# Side-chain swaps in a minibinder against a bacterial BD-FAE-like protein

This site on a bacterial BD-FAE-like domain-containing protein poses a mixed chemical problem. A strand offers backbone hydrogen bonds, a neighbouring helix presents both oily and polar side chains, and charges of both signs lie around them.

Target sequence: MSEHPLWPATGEATITAFPVEGDGPAPAVVVCPGGAYQHLADHEGAPVARWLNALGVAAFVLRYRIAPHRHPLPLLDAARAVRWVRHHAADLGVDPGRVGVLGFSAGGHLAGLLATEKGPVPAEGPHDAVDEADHRPDLAVLCYPVTALTGPAAHRGSSDNLLGADAPDSLRAELSLASRVTADTPPMFLWHTADDEAVPVENTLMLSQALARHGVAQEVHVYPSGRHGLGLADEDPVVADWTHRCAAFLRGRGS

Starting binder, 65 residues: MLFIPIEEVIEVVKELARRGKIVDVYFDPDIDGDGEELSKDEILEYVDEEDPNRVTLFFRRRRRR

All structures and outcomes described here are computed, not measured. At the start, the binder's first strand pairs with target Q218 to V222, and its first helix lies against the target helix bearing L205. Residues numbered above 65 always belong to the target, and the others mentioned belong to the binder. Each trial alters the working design, the best so far, and its swaps are carried forward only where stated.

## D to L at position 24, V to Q at position 25

In the binder's first strand, D24 hydrogen-bonds to target H221, while V25 meets V220 through packing and backbone pairing. These swaps are predicted to weaken binding greatly. The variant cannot be placed reliably, so its contacts are unknown. Leucine's inability to make a side-chain hydrogen bond, or glutamine's polarity beside V220, may be responsible.

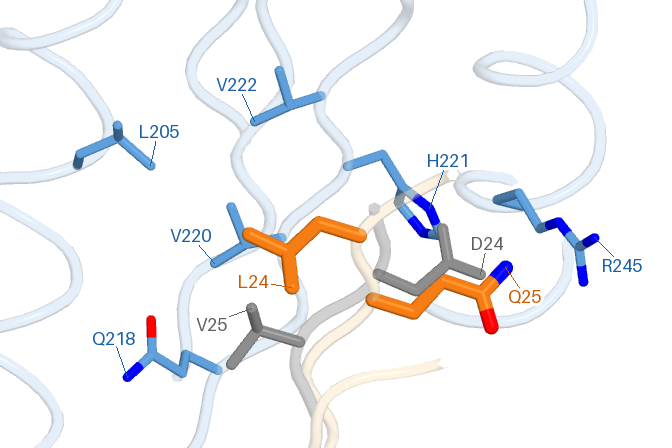
Swaps D to L at 24 and V to Q at 25, with old side chains gray, new ones orange and target residues, including V220 and H221, blue. Dashes in these pictures mark polar contacts in a single prediction; the description keeps to bonds found in a majority of the models.

## V to L at position 13, K to R at position 40

Binder V13, in the first helix, rests against target L205 and V222, and K40, in the second, grazes R213. With the working design as the baseline, predicted affinity is about unchanged. L13 keeps only L205, and R40 stays marginal. Both swaps preserve the original chemistry, which probably explains the tolerance.

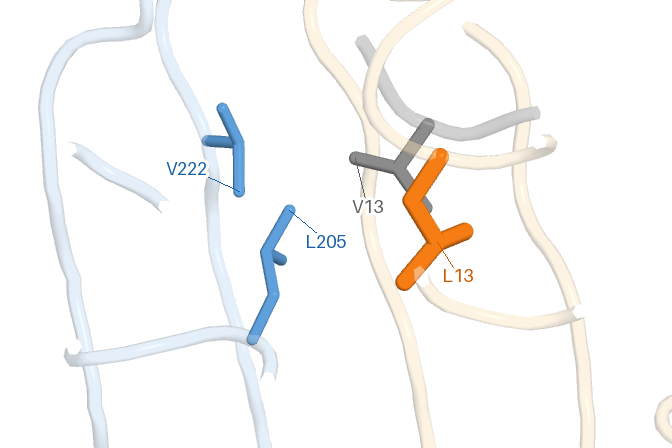
V to L at position 13, with target L205 and V222.

## D to L at position 28, R to F at position 54

Binder loop residue D28 forms a salt bridge with target R253, and second-strand R54 forms one with D241. For these swaps, the model expects binding to fall sharply. L28 has no lasting contact, F54 leans on R245, and the binder shifts. Replacing both charged anchors with oily groups may unsettle its placement, though neither swap is isolated.

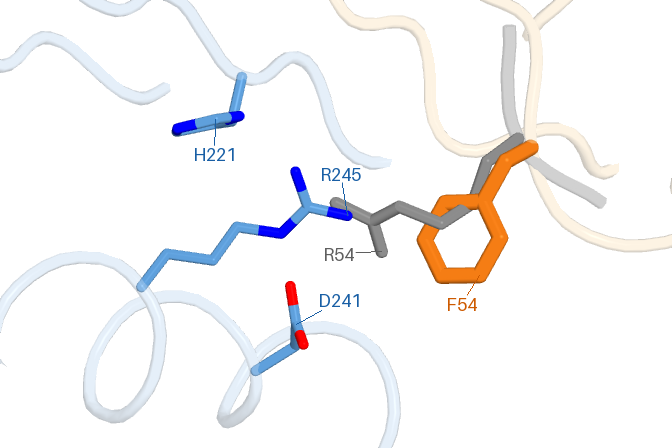
R to F at position 54, with target H221, D241 and R245.

## F to A at position 27, P to S at position 29

Binder F27, in the first strand, covers target G215 and V216 and pairs with the Q218 backbone, while loop residue P29 touches A217. This variant is predicted to bind about as strongly as the working design. A27 merely rests against Q218 and S29 disengages, suggesting that the lost contacts are dispensable or offset elsewhere.

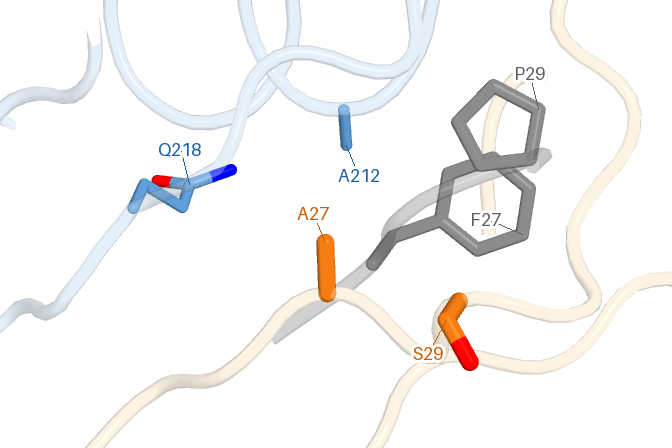
Swaps F to A at 27 and P to S at 29 near target A212 and Q218, with the old binder overlaid on the new pose.

## V to F at position 9, A to L at position 17

In the binder's first helix, V9 has no stable contact, and A17 only brushes target A194, V222 and P224. The swaps strengthen predicted binding, and both enter the working design. F9 lies across L205, S208 and Q209, while L17 settles against the residues alanine scarcely reaches. Larger hydrophobic side chains probably fill unused space, but the credit cannot be divided between them.

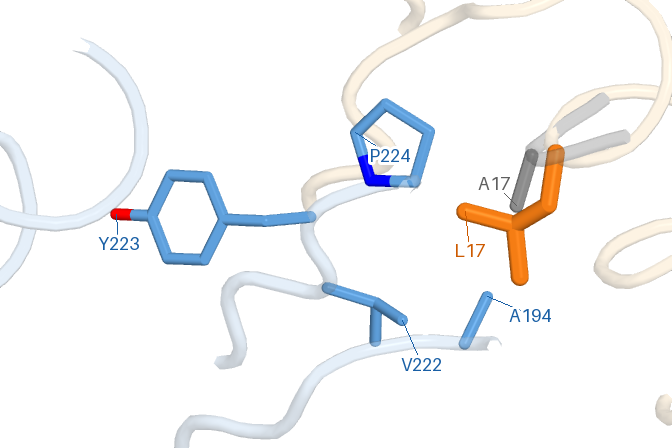
A to L at position 17, with target A194, V222 and P224.

## I to S at position 6, D to Q at position 28

Binder I6, in the first helix, now touches target M206 and Q209, and D28 still pairs with R253. Computed affinity stays near the working design's baseline. S6 makes a backbone hydrogen bond to Q209, Q28 hardly reaches R253, and binder I10 takes over M206. This salt bridge alone appears dispensable.

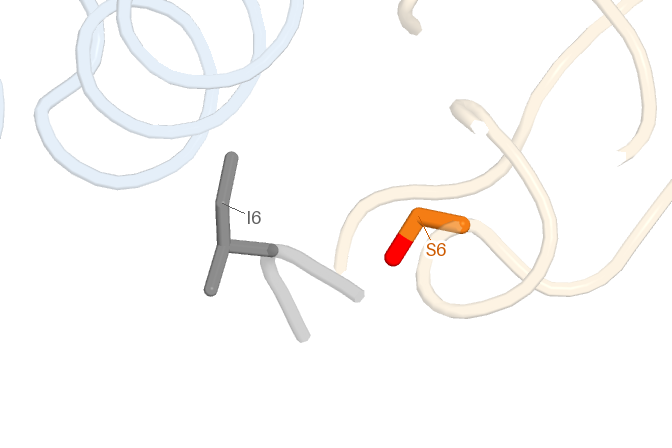
I to S at position 6, with the old binder overlaid on the new pose.

## F to I at position 9, V to I at position 25

Binder F9 spans target L205, S208 and Q209, and V25 pairs with V220. With isoleucine at both positions, the model expects binding to hold. I9 keeps only Q209, whereas I25, branched and nonpolar like valine, preserves the V220 contacts. A new salt bridge from binder E7 to R213 may help offset the missing ring.

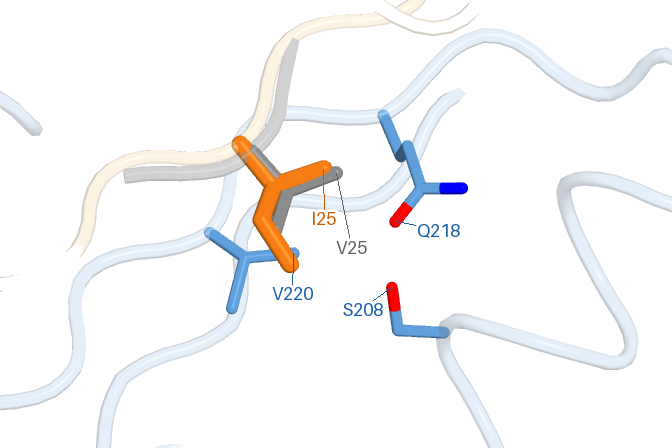
V to I at position 25, with target S208, Q218 and V220.

## K to A at position 14, V to R at position 25

Binder K14, in the first helix, forms a salt bridge with target E202, and V25 sits against V220. This variant is predicted to bind more weakly than the working design. A14 loses contact, while R25 retains V220 and adds hydrogen bonds to S208 and Q209. Partly burying a charge may cost more than those bonds repay, although shortening K14 could also contribute.

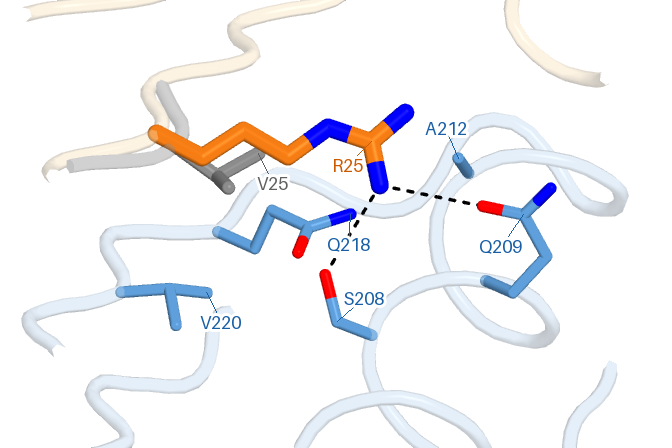
V to R at position 25, with target S208, Q209 and V220.

## K to L at position 14, K to R at position 21

Binder K14 pairs with target E202, and loop residue K21 skims V222 and P224. The swaps leave predicted binding essentially as it is. L14 trades the salt bridge for packing against L205, and R21 remains peripheral. Position 14 seems not to need a charge, at least when a hydrophobic contact replaces it.

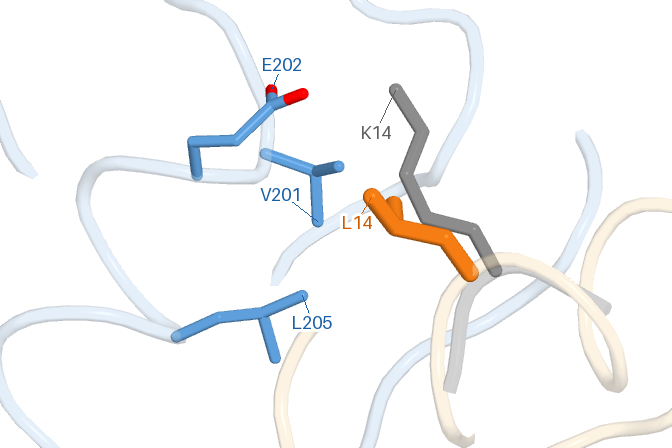
K to L at position 14, with target V201, E202 and L205.

## D to P at position 28, F to V at position 59

Binder D28 bridges to target R253, and second-strand F59 rests on A212. Relative to the working design, the swaps lower computed affinity. Neither new residue keeps a stable contact, and nearby Y26 loses target E219. Proline may constrain the loop awkwardly, or the smaller valine may leave a packing gap.

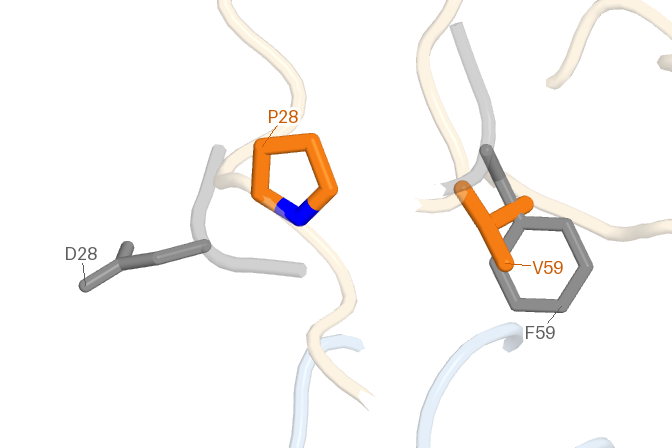
Swaps D to P at 28 and F to V at 59, with the old binder overlaid on the new pose.

## I to E at position 4, V to Q at position 23

Binder loop residue I4 makes a backbone hydrogen bond to target Q209, and first-strand V23 pairs with the V222 backbone. The model expects binding to fall steeply. No dependable placement emerges, so new contacts cannot be read. Losing a nonpolar, strand-favoring valine may disrupt pairing, but the added glutamate cannot be excluded as a cause.

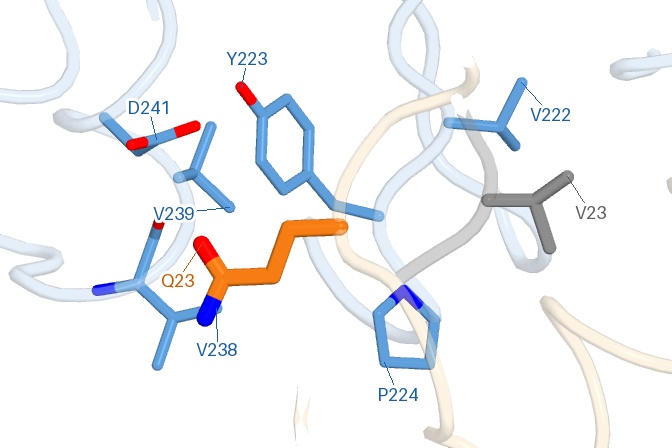
V to Q at position 23 near target V222, Y223 and V238, with the variant overlaid on the earlier pose.

## I to V at position 4, D to E at position 41

Binder I4 contacts target Q209 through a backbone hydrogen bond, while second-helix D41 has no regular target partner. This variant is predicted to bind more strongly than the working design and replaces it. Neither new residue steadily touches the target, so direct contacts do not explain the gain. Binder I6 takes over the Q209 bond and meets A212 and R213, perhaps reflecting a better-seated helix.

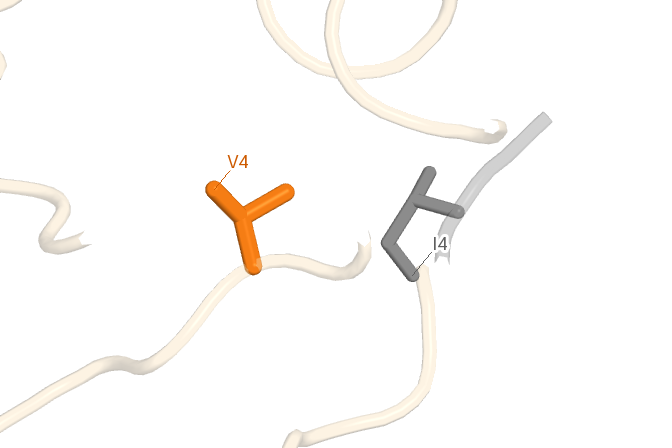
I to V at position 4, with the old binder overlaid on the new pose.

## F to Y at position 9, I to M at position 22

Binder F9 covers target L205, S208 and Q209, and first-strand I22 touches Y223. These swaps leave modelled binding about the same. Both new residues preserve the packing, and Y9 adds a hydrogen bond to S208. That bond may only repay the cost of taking the hydroxyl out of water.

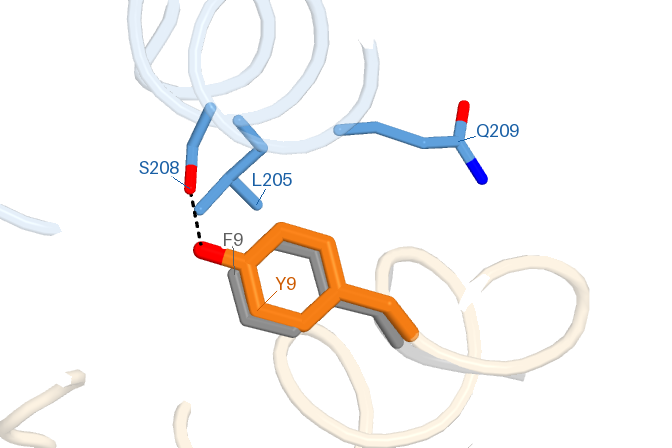
F to Y at position 9, with target L205, S208 and Q209.

## I to Q at position 6, R to M at position 62

Binder I6 contacts target Q209, A212 and R213, and loop residue R62 hydrogen-bonds to the R213 backbone. Against the working design, predicted affinity remains at baseline. Q6 keeps Q209 and A212, adding a hydrogen bond to the latter's backbone, while M62 rests against R213. The exchanged polar and packing contacts may roughly balance.

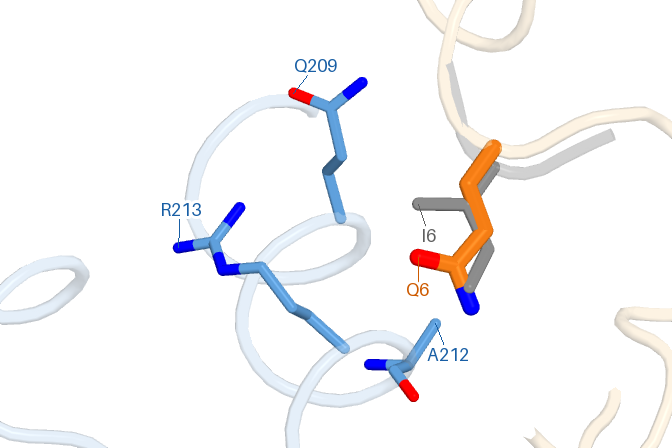
I to Q at position 6, with target Q209, A212 and R213.

## D to K at position 24, R to P at position 62

Binder D24 hydrogen-bonds to target H221, and R62 to the R213 backbone. For this pair, the model expects binding to hold. K24 retains the H221 bond and gains a salt bridge with D241, but approaches positively charged R245. P62 touches G215. Hydrogen bonding may matter more than the sign of the charge at position 24.

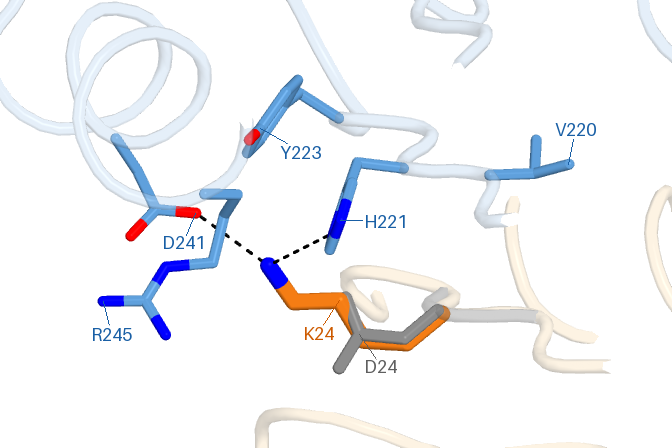
D to K at position 24, with target H221, D241 and R245.

## E to D at position 7, E to K at position 49

Binder E7, in the first helix, forms a salt bridge with target R213, while loop residue E49 lacks a steady contact. The variant is expected to bind about as strongly as the working design. The shorter D7 still reaches R213 and K49 stays unengaged, which probably explains why little changes.

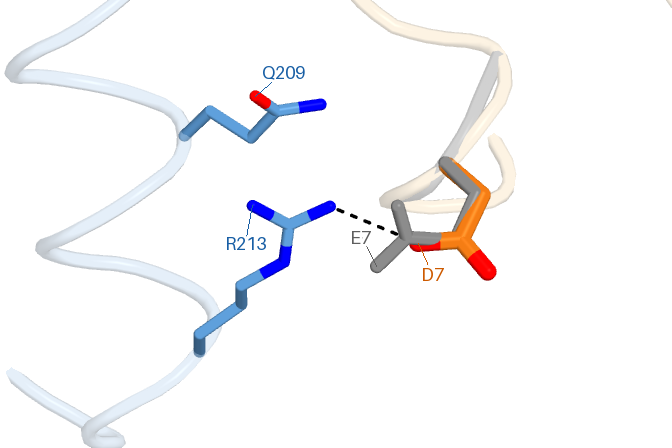
E to D at position 7, with target Q209 and R213.

## F to A at position 27, R to P at position 54

Binder F27 contacts target G215, V216 and Q218, and R54 pairs with D241 close to R245. The swaps leave predicted binding much as it is. A27 keeps the backbone bond to Q218, and P54 only grazes R245. Relief of charge repulsion and a new salt bridge from binder D24 to R245 may offset the losses.

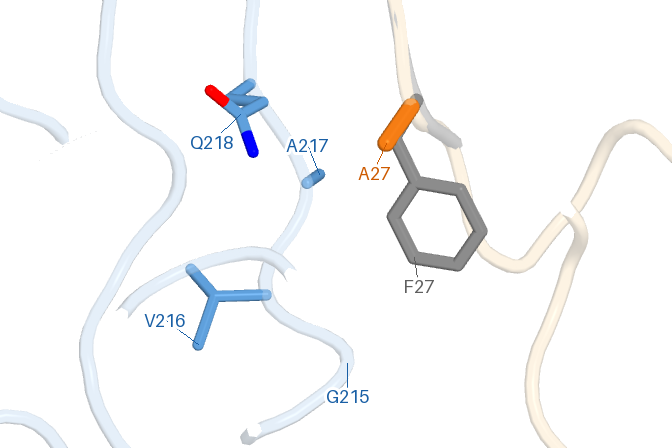
F to A at position 27, with target G215 through Q218.

## F to Y at position 9, I to V at position 10

Binder helix neighbours F9 and I10 share target L205 and Q209, and also touch S208 and M206 respectively. Compared with the working design, computed affinity stays about level. Y9 again hydrogen-bonds to S208, and V10 loses M206. Both keep L205 covered, which may be what matters most here.

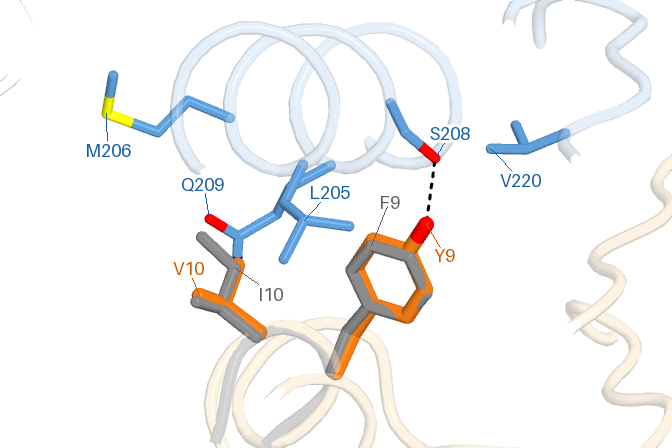
Swaps F to Y at 9 and I to V at 10, with target L205, M206, S208 and Q209.

## The final design and what the predictions favor

The best design overall carries I to V at position 4, V to F at position 9, A to L at position 17 and D to E at position 41. Its predicted binding is far better than that of the start, and its interface is modelled with confidence.

Final sequence: MLFVPIEEFIEVVKELLRRGKIVDVYFDPDIDGDGEELSKEEILEYVDEEDPNRVTLFFRRRRRR

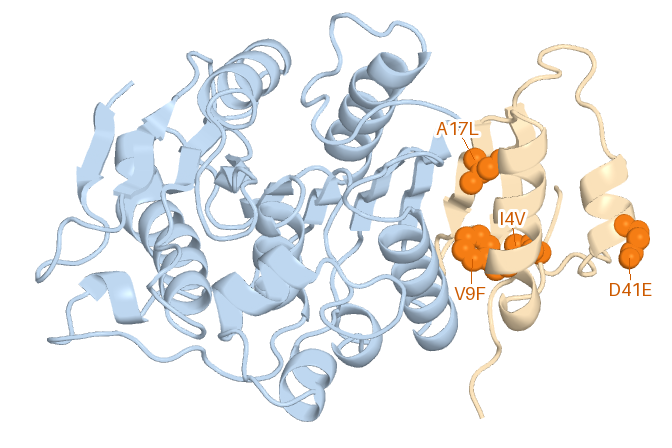
The final complex, with the target pale blue, the binder pale orange and side chains that differ from the start as orange spheres.

The predictions favor a binder strand whose positions 23, 25 and 27 pair with the backbone of target V222, V220 and Q218. Valine suits position 23, valine or isoleucine suits 25, and 27 needs no ring. Position 24 accepts either charge in variants that keep the hydrogen bond to H221.

On the binder's first helix, they favor hydrophobic side chains at positions 9, 10 and 13 around target L205, and leucine at 17 against A194 and V222. The surrounding salt bridges appear individually replaceable, and extra hydrogen bonds bring no evident gain.

The warnings all come from paired swaps, so blame remains uncertain. The predictions argue against polar or charged side chains at binder positions 23 and 25, oily replacements for both charges at 28 and 54, and proline at 28 combined with loss of the ring at 59.